Interviewer: The target is a LemA family protein from Planctomycetia: MFALPNFGHGDSMEYLCIFLALVGLWLLGTWYYRAQQLKELSLRSTAEFGELKRQLTNRHVIVTHLADSIPGSFDPNFERQKLREVSQTAEDSLSIIDPRRPSADQIREFACRERELLILTRELVNSIKTEDELSRAHLVTSCIEGLDRANAQIGNHTSIYNTSALAYQNTKRTSFLRQRKSKEEFTIFDIED

The starting nanobody, numbered sequentially along the chain like the target, is: QVQLQESGGGLVQPGGSLRLSCAASGSDFSLFDLGWYRQDPGKGRELVALINSSGSTEYAGSVKGRFTISRDNAKNTVYLEMSSLKPEDTAVYYCNALLFDDDGDLLQFWGQGTQVTVSS

Folding the sequences together gives this model.
């Protein structure tokens, strides 16, 4: 059996104290690292949700402007006033969401309103495409192209936000108890259209 | 900082004429689509006339042949010449400037509105 060399003969208490100090420093270092990770992810998720809100508001404005640009004699099956009301309801539900804590209840309420708006918007755009004169009008064409670009931007920023929000959730879940008790909440944004 | 100011509204008799003006400040509007919208009490806003940055015009069917939109980019101003006015043309008229930027964001500005009343 090979025995270790005896520096200082029986000074195992010094080695235990050094080990405990190193464990303490390691725990402090990992706690600090986790705190910085959560802070960075919180700031990024807040900024990305803020940009997502701006993009969604932009889509609401485009939809309302499209409704305003349609002649009053256009297809009687469409209700322009309903579209304006649903767009305003979706915007109201969005405007109350603090980007620092987008909660599940708030996102679920907004998603419900936004899905209703997107259904009505799709119906309007499809009806416009069946009318040759209207589908070629410059303002209508510009709005439809603007909607397509807005939808692409919302999709891109949703993906970026969800990646950051999921990273925050995972980091929080694997952190020390005090860090897990943070009231910050970054709910995954899911609008299925 | 962009601002739009309408002028030229008022009370006219049926068959009369008015000229609305909308002066823009704070930016060059030569690339913007400029338009006039109107809003009846209890109804939503609707397009009356549009003039795009290249000078092409579009009109609502109810005003075609009676109204003429024009723009003067040197004065940063859009005009609506209204003739053969009918009681149905009574509304608040709004000036609008609109541009979609490279990111697809809608950049638009509205004036405060000017009242046009057509009654005998």
């Amino acid at each position: 059996m090979f025995a270790l060399p005896n520096f200082g003969h029986g000074d195992s208490m010094e080695y235990l104290c050094i080990f405990l100090a190193l464990v303490g420093l390691w725990l402090l270092g990992t706690w600090y690292y986790r705190a910085q990770q959560l802070k960075e992810l919180s700031l990024r998720s807040t900024a990305e949700f803020g940009e997502l809100k701006r993009q969604l508001t932009n889509r609401h404005v485009i939809v309302t402007h499209l409704a305003d640009s349609i002649p009053g004699s256009f297809d009687p099956n469409f209700e322009r006033q309903k579209l304006r009301e649903v767009s305003q309801t979706a915007e109201d539900s969005l405007s109350i969401i603090d980007p620092r804590r987008p909660s599940a209840d708030q996102i679920r309420e907004f998603a419900c309103r936004e899905r209703e708006l997107l259904i009505l918007t799709r119906e309007l755009v499809n009806s416009i495409k069946t009318e040759d004169e209207l589908s070629r009008a410059h303002l209508v064409t510009s709005c439809i192209e603007g909607l397509d670009r807005a939808n692409a931007q919302i999709g891109n920023h949703t993906s970026i936000y969800n990646t950051s929000a999921l990273a925050y959730q995972n980091t929080k879940r694997t952190s020390f108890l005090r860090q897990r008790k943070s009231k910050e909440e970054f709910t995954i944004f899911d609008i299925e259209d | 900082q962009v601002q739009l100011q309408e002028s030229g509204g008022g009370l006219v008799q049926p068959g009369g004429s008015l000229r609305l003006s909308c002066a823009a400040s704070g930016s060059d509007f030569s690339l913007f689509d400029l338009g006039w919208y109107r809003q009846d009490p209890g109804k939503g806003r609707e397009l009356v006339a549009l003039i795009n940055s290249s000078g092409s015009t579009e009109y609502a069917g109810s005003v075609k042949g009676r109204f003429t939109i024009s723009r003067d980019n040197a004065k940063n101003t859009v005009y609506l010449e209204m003739s053969s006015l009918k009681p149905e043309d009574t509304a608040v008229y709004y000036c609008n400037a609109l541009l979609f930027d490279d990111d697809g964001d809608l950049l638009q500005f509205w004036g405060q509105g000017t009242q046009v009343t057509v009654s005998s």

Designer: Every structure and binding outcome here is computed rather than measured.

Interviewer: The first candidate is Leu50→Lys/Glu58→Gln/Leu106→Asn. On the target, Leu50 touches Leu139, Glu58 meets Ala137 and His138, and Leu106 lies against Val61 and Ile62. Does this undermine the starting design, our template?

Designer: Yes, predicted binding is far worse, and no reliable pose emerges. Putting polar groups against hydrophobic patches may be costly, though the mutations aren't separated.

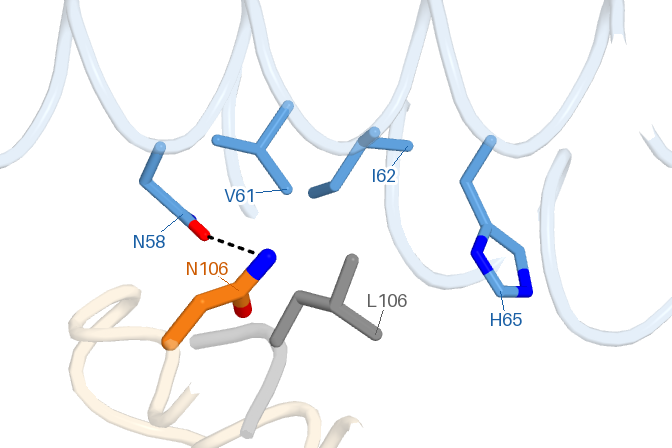
Leu106→Asn beside target Asn58, Val61, Ile62 and His65, with the old side chain gray, the new one orange and target residues blue. Only one of the repeated predictions is pictured each time, with dashes for its possible hydrogen bonds; the text counts only contacts that most of the models share.

Interviewer: In CDR1, Asp33 hydrogen-bonds to target His138. What would you expect from Asp33→Gln?

Designer: Probably weaker binding. Glutamine loses that bond and only grazes target Leu139, while binder Arg45 loses its backbone bond to target Arg84. A short carboxylate seems to suit the histidine better than a longer, neutral amide.

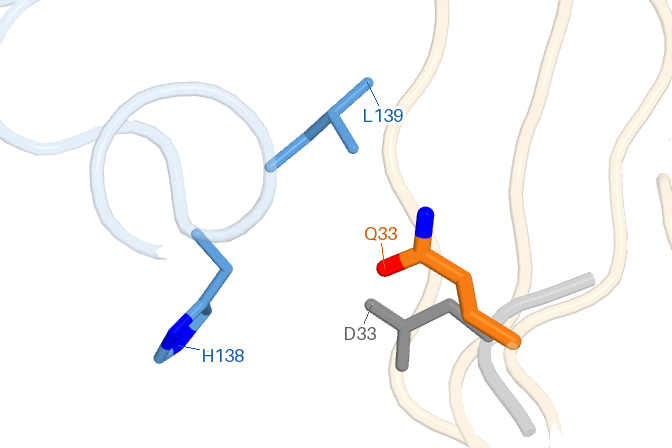
Asp33→Gln with target His138 and Leu139.

Interviewer: Take Asp33→Leu/Phe100→His/Gly104→Tyr/Asp105→Trp. In CDR3, Phe100 rests on target Ile62, Ser142, Cys143 and Gly146, Gly104's backbone bonds to target Asn58, and Asp105 pairs with target Arg54. Does this retain, exceed or fall short of the template's binding?

Designer: It falls far short in the prediction, with no trustworthy placement. Leucine cannot make Asp33's hydrogen bond, which may contribute.

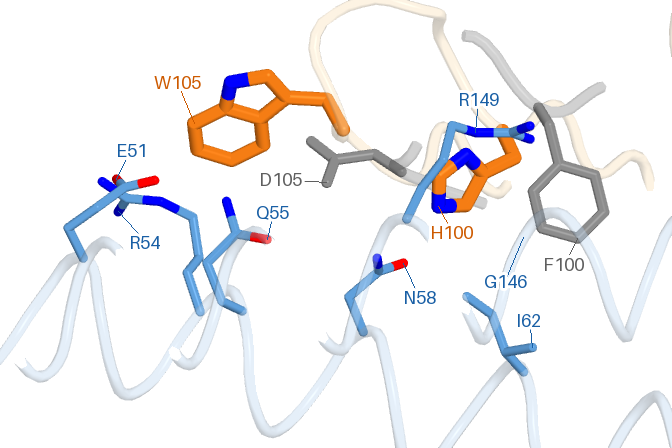
Phe100→His and Asp105→Trp near target Arg54, Asn58, Ile62 and Gly146.

Interviewer: Does Asp33→Trp/Leu98→Phe/Phe100→Leu compromise the template? Leu98, in CDR3, sits against target His65.

Designer: Yes, heavily, in the model. The pose is uncertain, so contacts can't explain it, but the aspartate that bonds to target His138 is again missing.

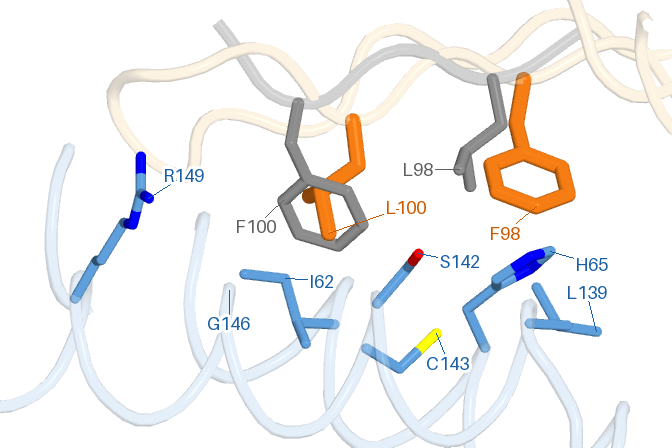
Phe100→Leu and Leu98→Phe near target Ile62, His65, Leu139 and Ser142.

Interviewer: What should Leu98→Trp/Gly104→Ser/Leu106→Gly do? Both Gly104 and Leu106 bond to target Asn58 through their backbones.

Designer: Probably weaken binding greatly, and no dependable complex is predicted. Glycine at 106 removes the side chain covering target Val61 and Ile62, and tryptophan might crowd position 98.

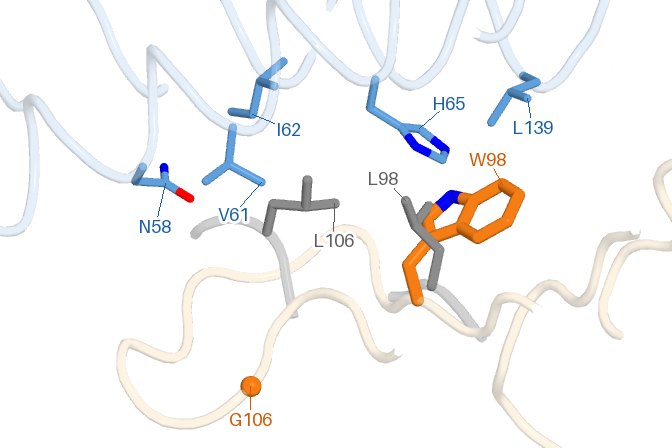
Leu106→Gly and Leu98→Trp, laid onto the earlier design's pose, near target Val61, Ile62 and His65.

Interviewer: Leu50→Val/Glu58→His/Phe100→Met/Asp105→Asn alters CDR2's contacts around target His138 and CDR3's around Gly146 and Arg54. How does it compare?

Designer: Its computed binding falls far short, without a settled pose. Shortening Leu50 and replacing Glu58 might loosen CDR2's hold, but I can't single out a cause.

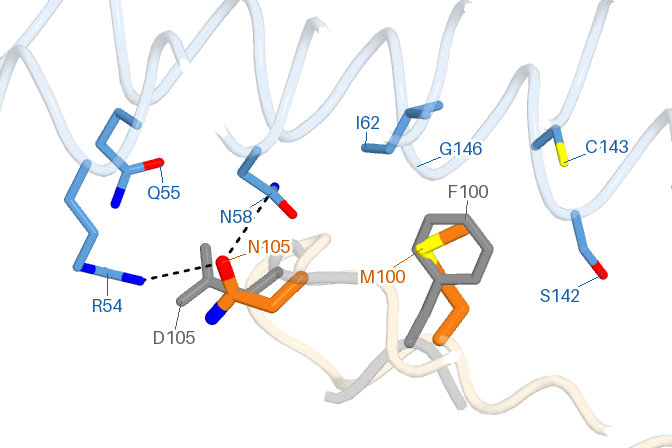
Phe100→Met and Asp105→Asn near target Arg54, Asn58, Ile62 and Ser142.

Interviewer: Gln108, in CDR3, hydrogen-bonds to target His65. Does Gln108→Pro undermine the template?

Designer: No, it builds on it, with better predicted binding, and becomes the template. Proline settles against target Val61, although the hydrogen bond goes and Phe100 loses touch with target Ile62 and Cys143. Its nonpolar ring plausibly suits the valine and may stiffen the loop.

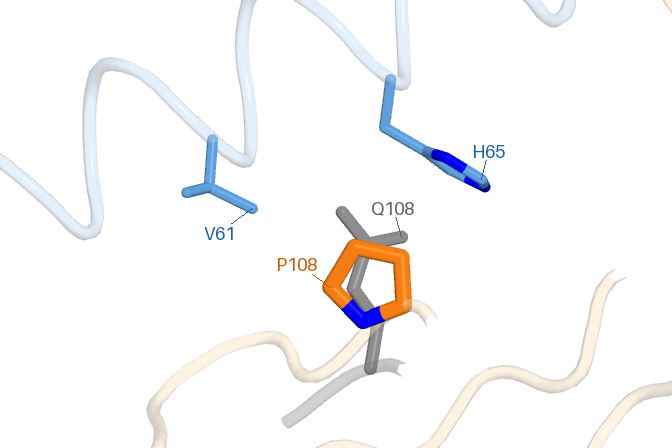
Gln108→Pro with target Val61 and His65.

Interviewer: What do you expect of Phe100→Trp/Asp102→Gly/Pro108→Tyr? Phe100 now touches target Ser142 and Gly146, Pro108 touches Val61, and Asp102 has no lasting contact.

Designer: Probably weaker binding. Trp100 reaches target Ile62 and Cys143 and bonds to Ser142, and Tyr108 adds His65. However, framework Tyr37 loses its bond to that histidine, and Trp110 its packing there. Giving up proline while adding glycine may leave the loop too flexible.

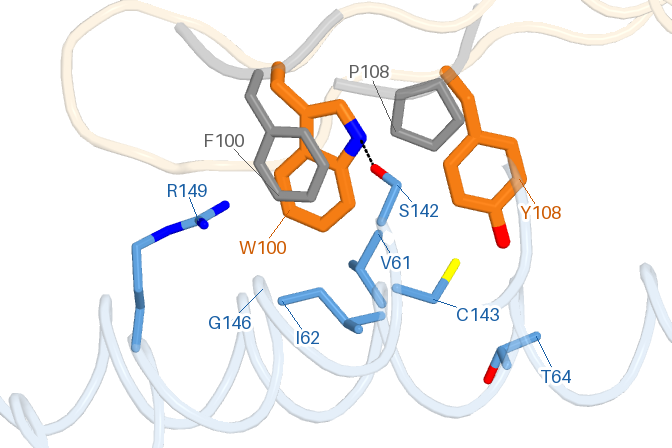
Phe100→Trp and Pro108→Tyr near target Val61, Ile62, Ser142 and Gly146.

Interviewer: In Phe32→Tyr/Leu98→Tyr/Asp103→Glu, Phe32 has no steady partner, Leu98 touches target His65, and Asp103 skims target Arg54. Does the variant match the template?

Designer: It exceeds it in the prediction and takes its place. Tyr98 spans target His65 and Leu139, Glu103 forms a salt bridge with Arg54, and Tyr32 makes no steady contact. Phe100 regains target Ile62, while Tyr37 and Trp110 lose their His65 interactions. The longer reach at 98 and 103 could explain the gain, though neither is isolated.

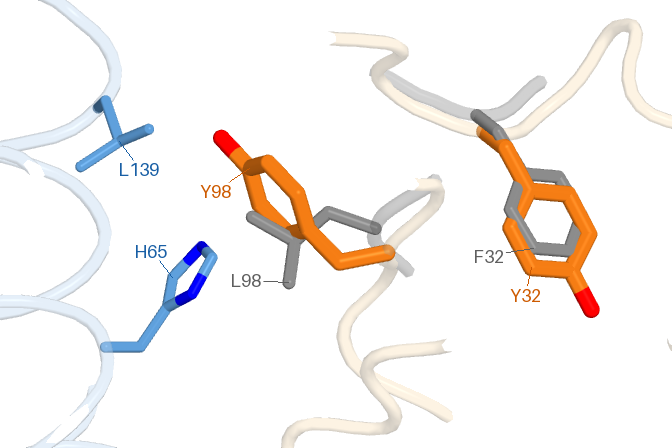
Leu98→Tyr and Phe32→Tyr, with target His65 and Leu139.

Interviewer: Does Asn52→Gln/Glu58→Asp/Leu106→Ile set the template back? Asn52 brushes target His138, Glu58 bonds to that residue's backbone, and Leu106 covers target Val61, Ile62 and His65.

Designer: Yes, modelled binding is worse. Gln52 leans on His138 and Ile106 keeps leucine's contacts, but Asp58 loses the bond and hardly reaches target Ala137. The acid is probably too short.

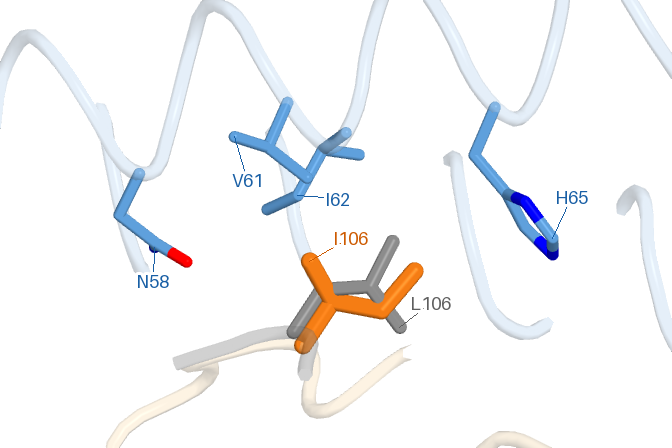
Leu106→Ile with target Asn58, Val61, Ile62 and His65.

Interviewer: What would Leu50→Asp/Gly104→Ala/Leu106→Ile/Pro108→Tyr do? The old residues meet target Leu139, Asn58, Ile62 and Val61, respectively.

Designer: Probably weaken binding a great deal. Asp50 bonds to target His138 but leaves Leu139. Ala104 adds target Arg149, Ile106 loses His65, and Tyr108 bonds to it. The new bonds may not repay placing a charge at a hydrophobic site and removing proline.

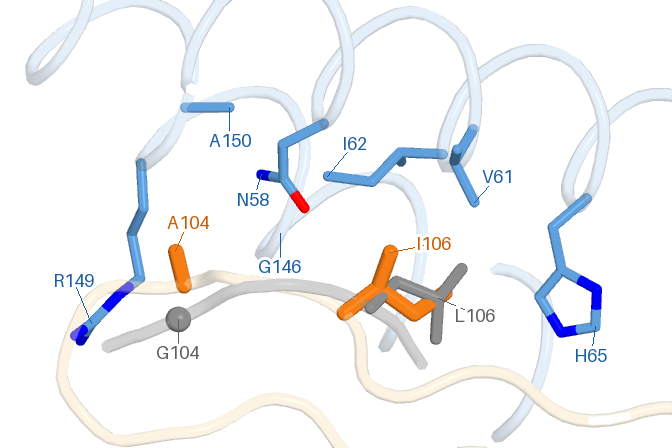
Leu106→Ile and Gly104→Ala near target Asn58, Val61, Ile62 and Arg149.

Interviewer: How does Phe100→Leu/Gly104→Tyr/Pro108→Val compare? These positions face target Ile62, Asn58 and Val61, respectively.

Designer: It roughly retains the predicted binding, so the template stays. Leu100 loses target Ile62, and binder Glu58 loses its hold on Ala137 and His138. Meanwhile Tyr104 keeps its backbone bond and adds target Glu145 and Arg149, and Val108 touches Val61 and His65. Gains and losses may cancel.

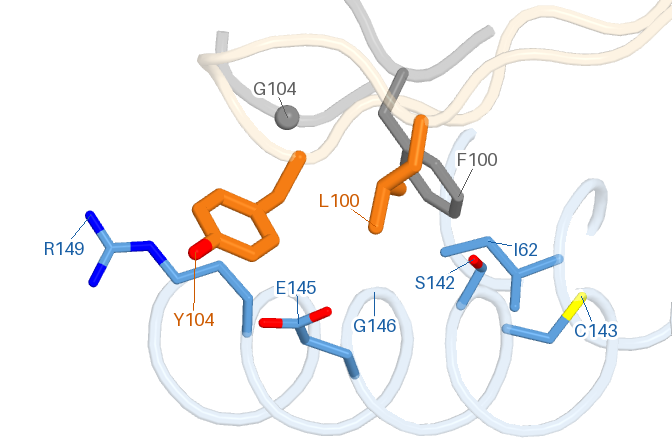
Phe100→Leu and Gly104→Tyr near target Ile62, Ser142, Glu145 and Arg149.

Interviewer: Does Ser56→Gly/Phe100→Trp/Asp105→Asn erode the template's binding? Ser56 has no steady contact, Phe100 touches target Ile62, Ser142 and Gly146, and Asp105 pairs with target Arg54.

Designer: No, it keeps pace in the model, without replacing the template. Trp100 adds target Cys143, and Asn105 trades the salt bridge for a hydrogen bond to target Asn58. That salt bridge appears dispensable here.

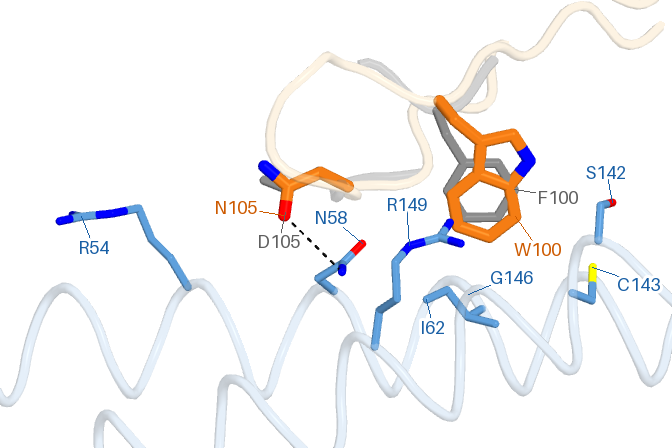
Phe100→Trp and Asp105→Asn near target Arg54, Asn58, Ile62 and Cys143.

Interviewer: What about Asn52→Thr/Leu99→Arg/Phe100→Trp/Asp105→Asn? Asn52 only grazes target His138, and Leu99 has no regular partner.

Designer: It probably strengthens binding, and becomes the template. Thr52 and Glu58 now press against target His138. Trp100 adds target Cys143 and a bond to Ser142, Asn105 rests on target Asn58, and Arg99 makes no steady contact. The mutations at 100 and 105 brought no gain alongside Ser56→Gly, so Thr52 or Arg99 may matter, perhaps through threonine's snugger fit.

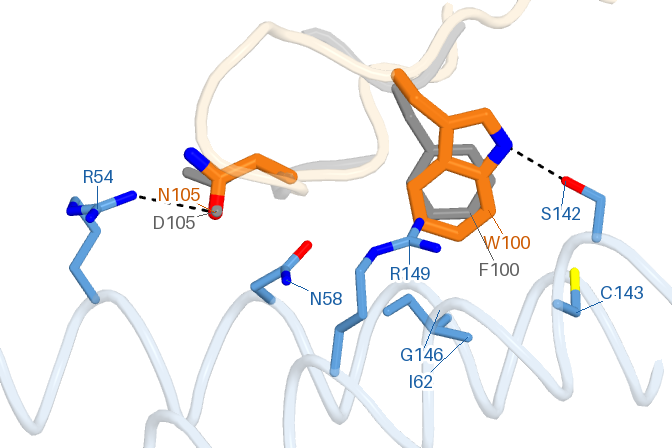
Phe100→Trp and Asp105→Asn near target Asn58, Ile62, Ser142 and Gly146.

Interviewer: Asp33→Ser/Thr52→Leu/Pro108→Asp replaces two partners of target His138 and one of Val61. Does it hold the template's level?

Designer: It falls far short, with no credible pose predicted. Serine may not reach the histidine, and aspartate is probably a poor neighbour for the valine.

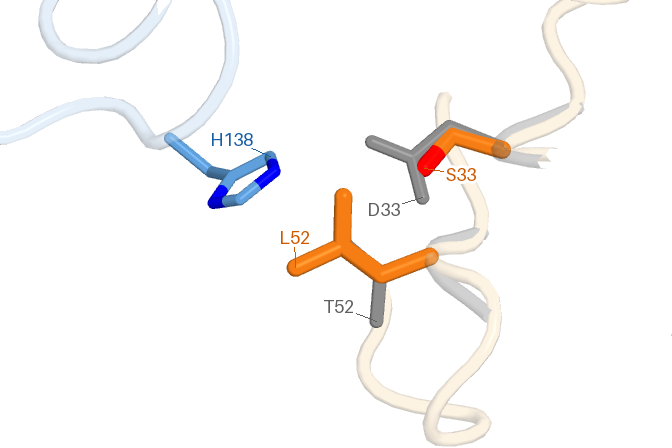
Thr52→Leu and Asp33→Ser, laid onto the earlier design's pose, with target His138.

Interviewer: Does Tyr98→Pro/Gly104→Arg/Leu106→Gly/Pro108→Ala undermine the template? These residues line target Asn58, Val61, Ile62, His65 and Leu139.

Designer: Yes, severely, and the prediction finds no convincing arrangement. Shrinking Tyr98 and Leu106 presumably strips away much of CDR3's packing, and moving the proline could reshape the loop.

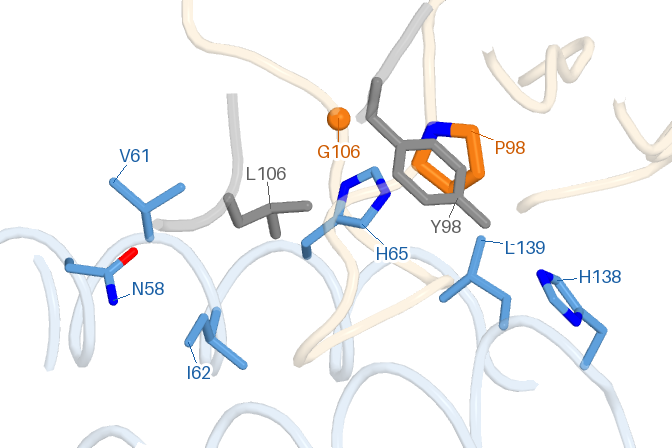
Leu106→Gly and Tyr98→Pro, laid onto the earlier design's pose, near target Val61, Ile62, His65 and Leu139.

Interviewer: What do you expect from Pro108→Glu alone, at the contact with target Val61?

Designer: Probably weaker binding. Glutamate leaves Val61 and bonds to target His65, while Tyr37 loses a bond to target Ser69 and Gly104 its bond to Asn58. As with glutamine, bonding to the histidine seems worth less than proline's packing and rigidity.

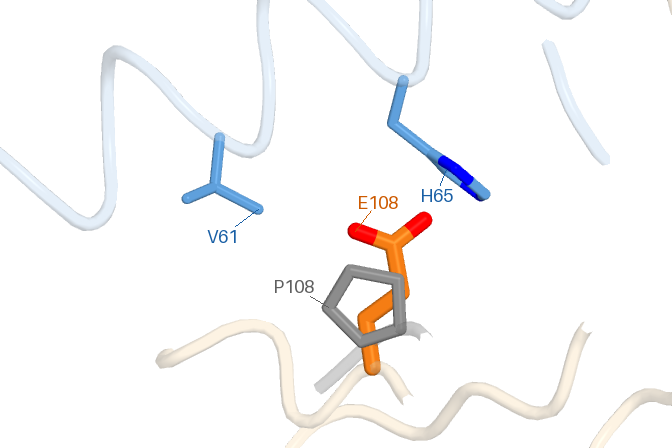
Pro108→Glu with target Val61 and His65.

Interviewer: Which design comes out best overall?

Designer: The template carrying Phe32→Tyr/Asn52→Thr/Leu98→Tyr/Leu99→Arg/Phe100→Trp/Asp103→Glu/Asp105→Asn/Gln108→Pro. Its interface is confidently modelled, and its predicted binding is far better than the start's: QVQLQESGGGLVQPGGSLRLSCAASGSDFSLYDLGWYRQDPGKGRELVALITSSGSTEYAGSVKGRFTISRDNAKNTVYLEMSSLKPEDTAVYYCNAYRWDDEGNLLPFWGQGTQVTVSS

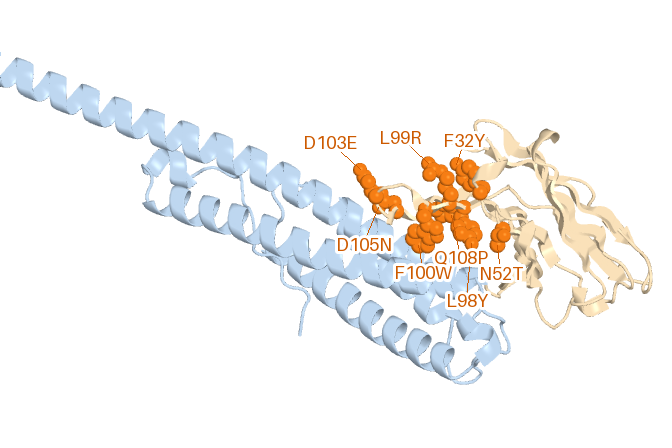
The final complex, with the target pale blue, the binder pale orange and side chains that differ from the start as orange spheres.

Interviewer: What does this target want from a binder?

Designer: The predictions favor nonpolar and aromatic packing from CDR3. Pro108 and Leu106 cover target Val61, Tyr98 spans His65 and Leu139, and Trp100 lies across Ile62, Ser142, Cys143 and Gly146, though phenylalanine also serves there. The backbones at 104 and 106 bond to target Asn58.

Around target His138 and Leu139, they favor a short acid at 33, a longer acid at 58, compact Thr52 and hydrophobic Leu50. Framework Tyr37, Arg45, Glu46 and Leu47 add hydrogen bonds to target Ser69, Arg80, Arg84, Gly72 and Asp68.

They disfavor glutamine at 33 and glutamine or glutamate at 108, the cases that single mutations isolate. Combined mutations also argue against charge at 50, a shorter side chain at 58, and glycine or asparagine at 106. An added hydrogen bond that displaces hydrophobic packing tends to lower predicted binding.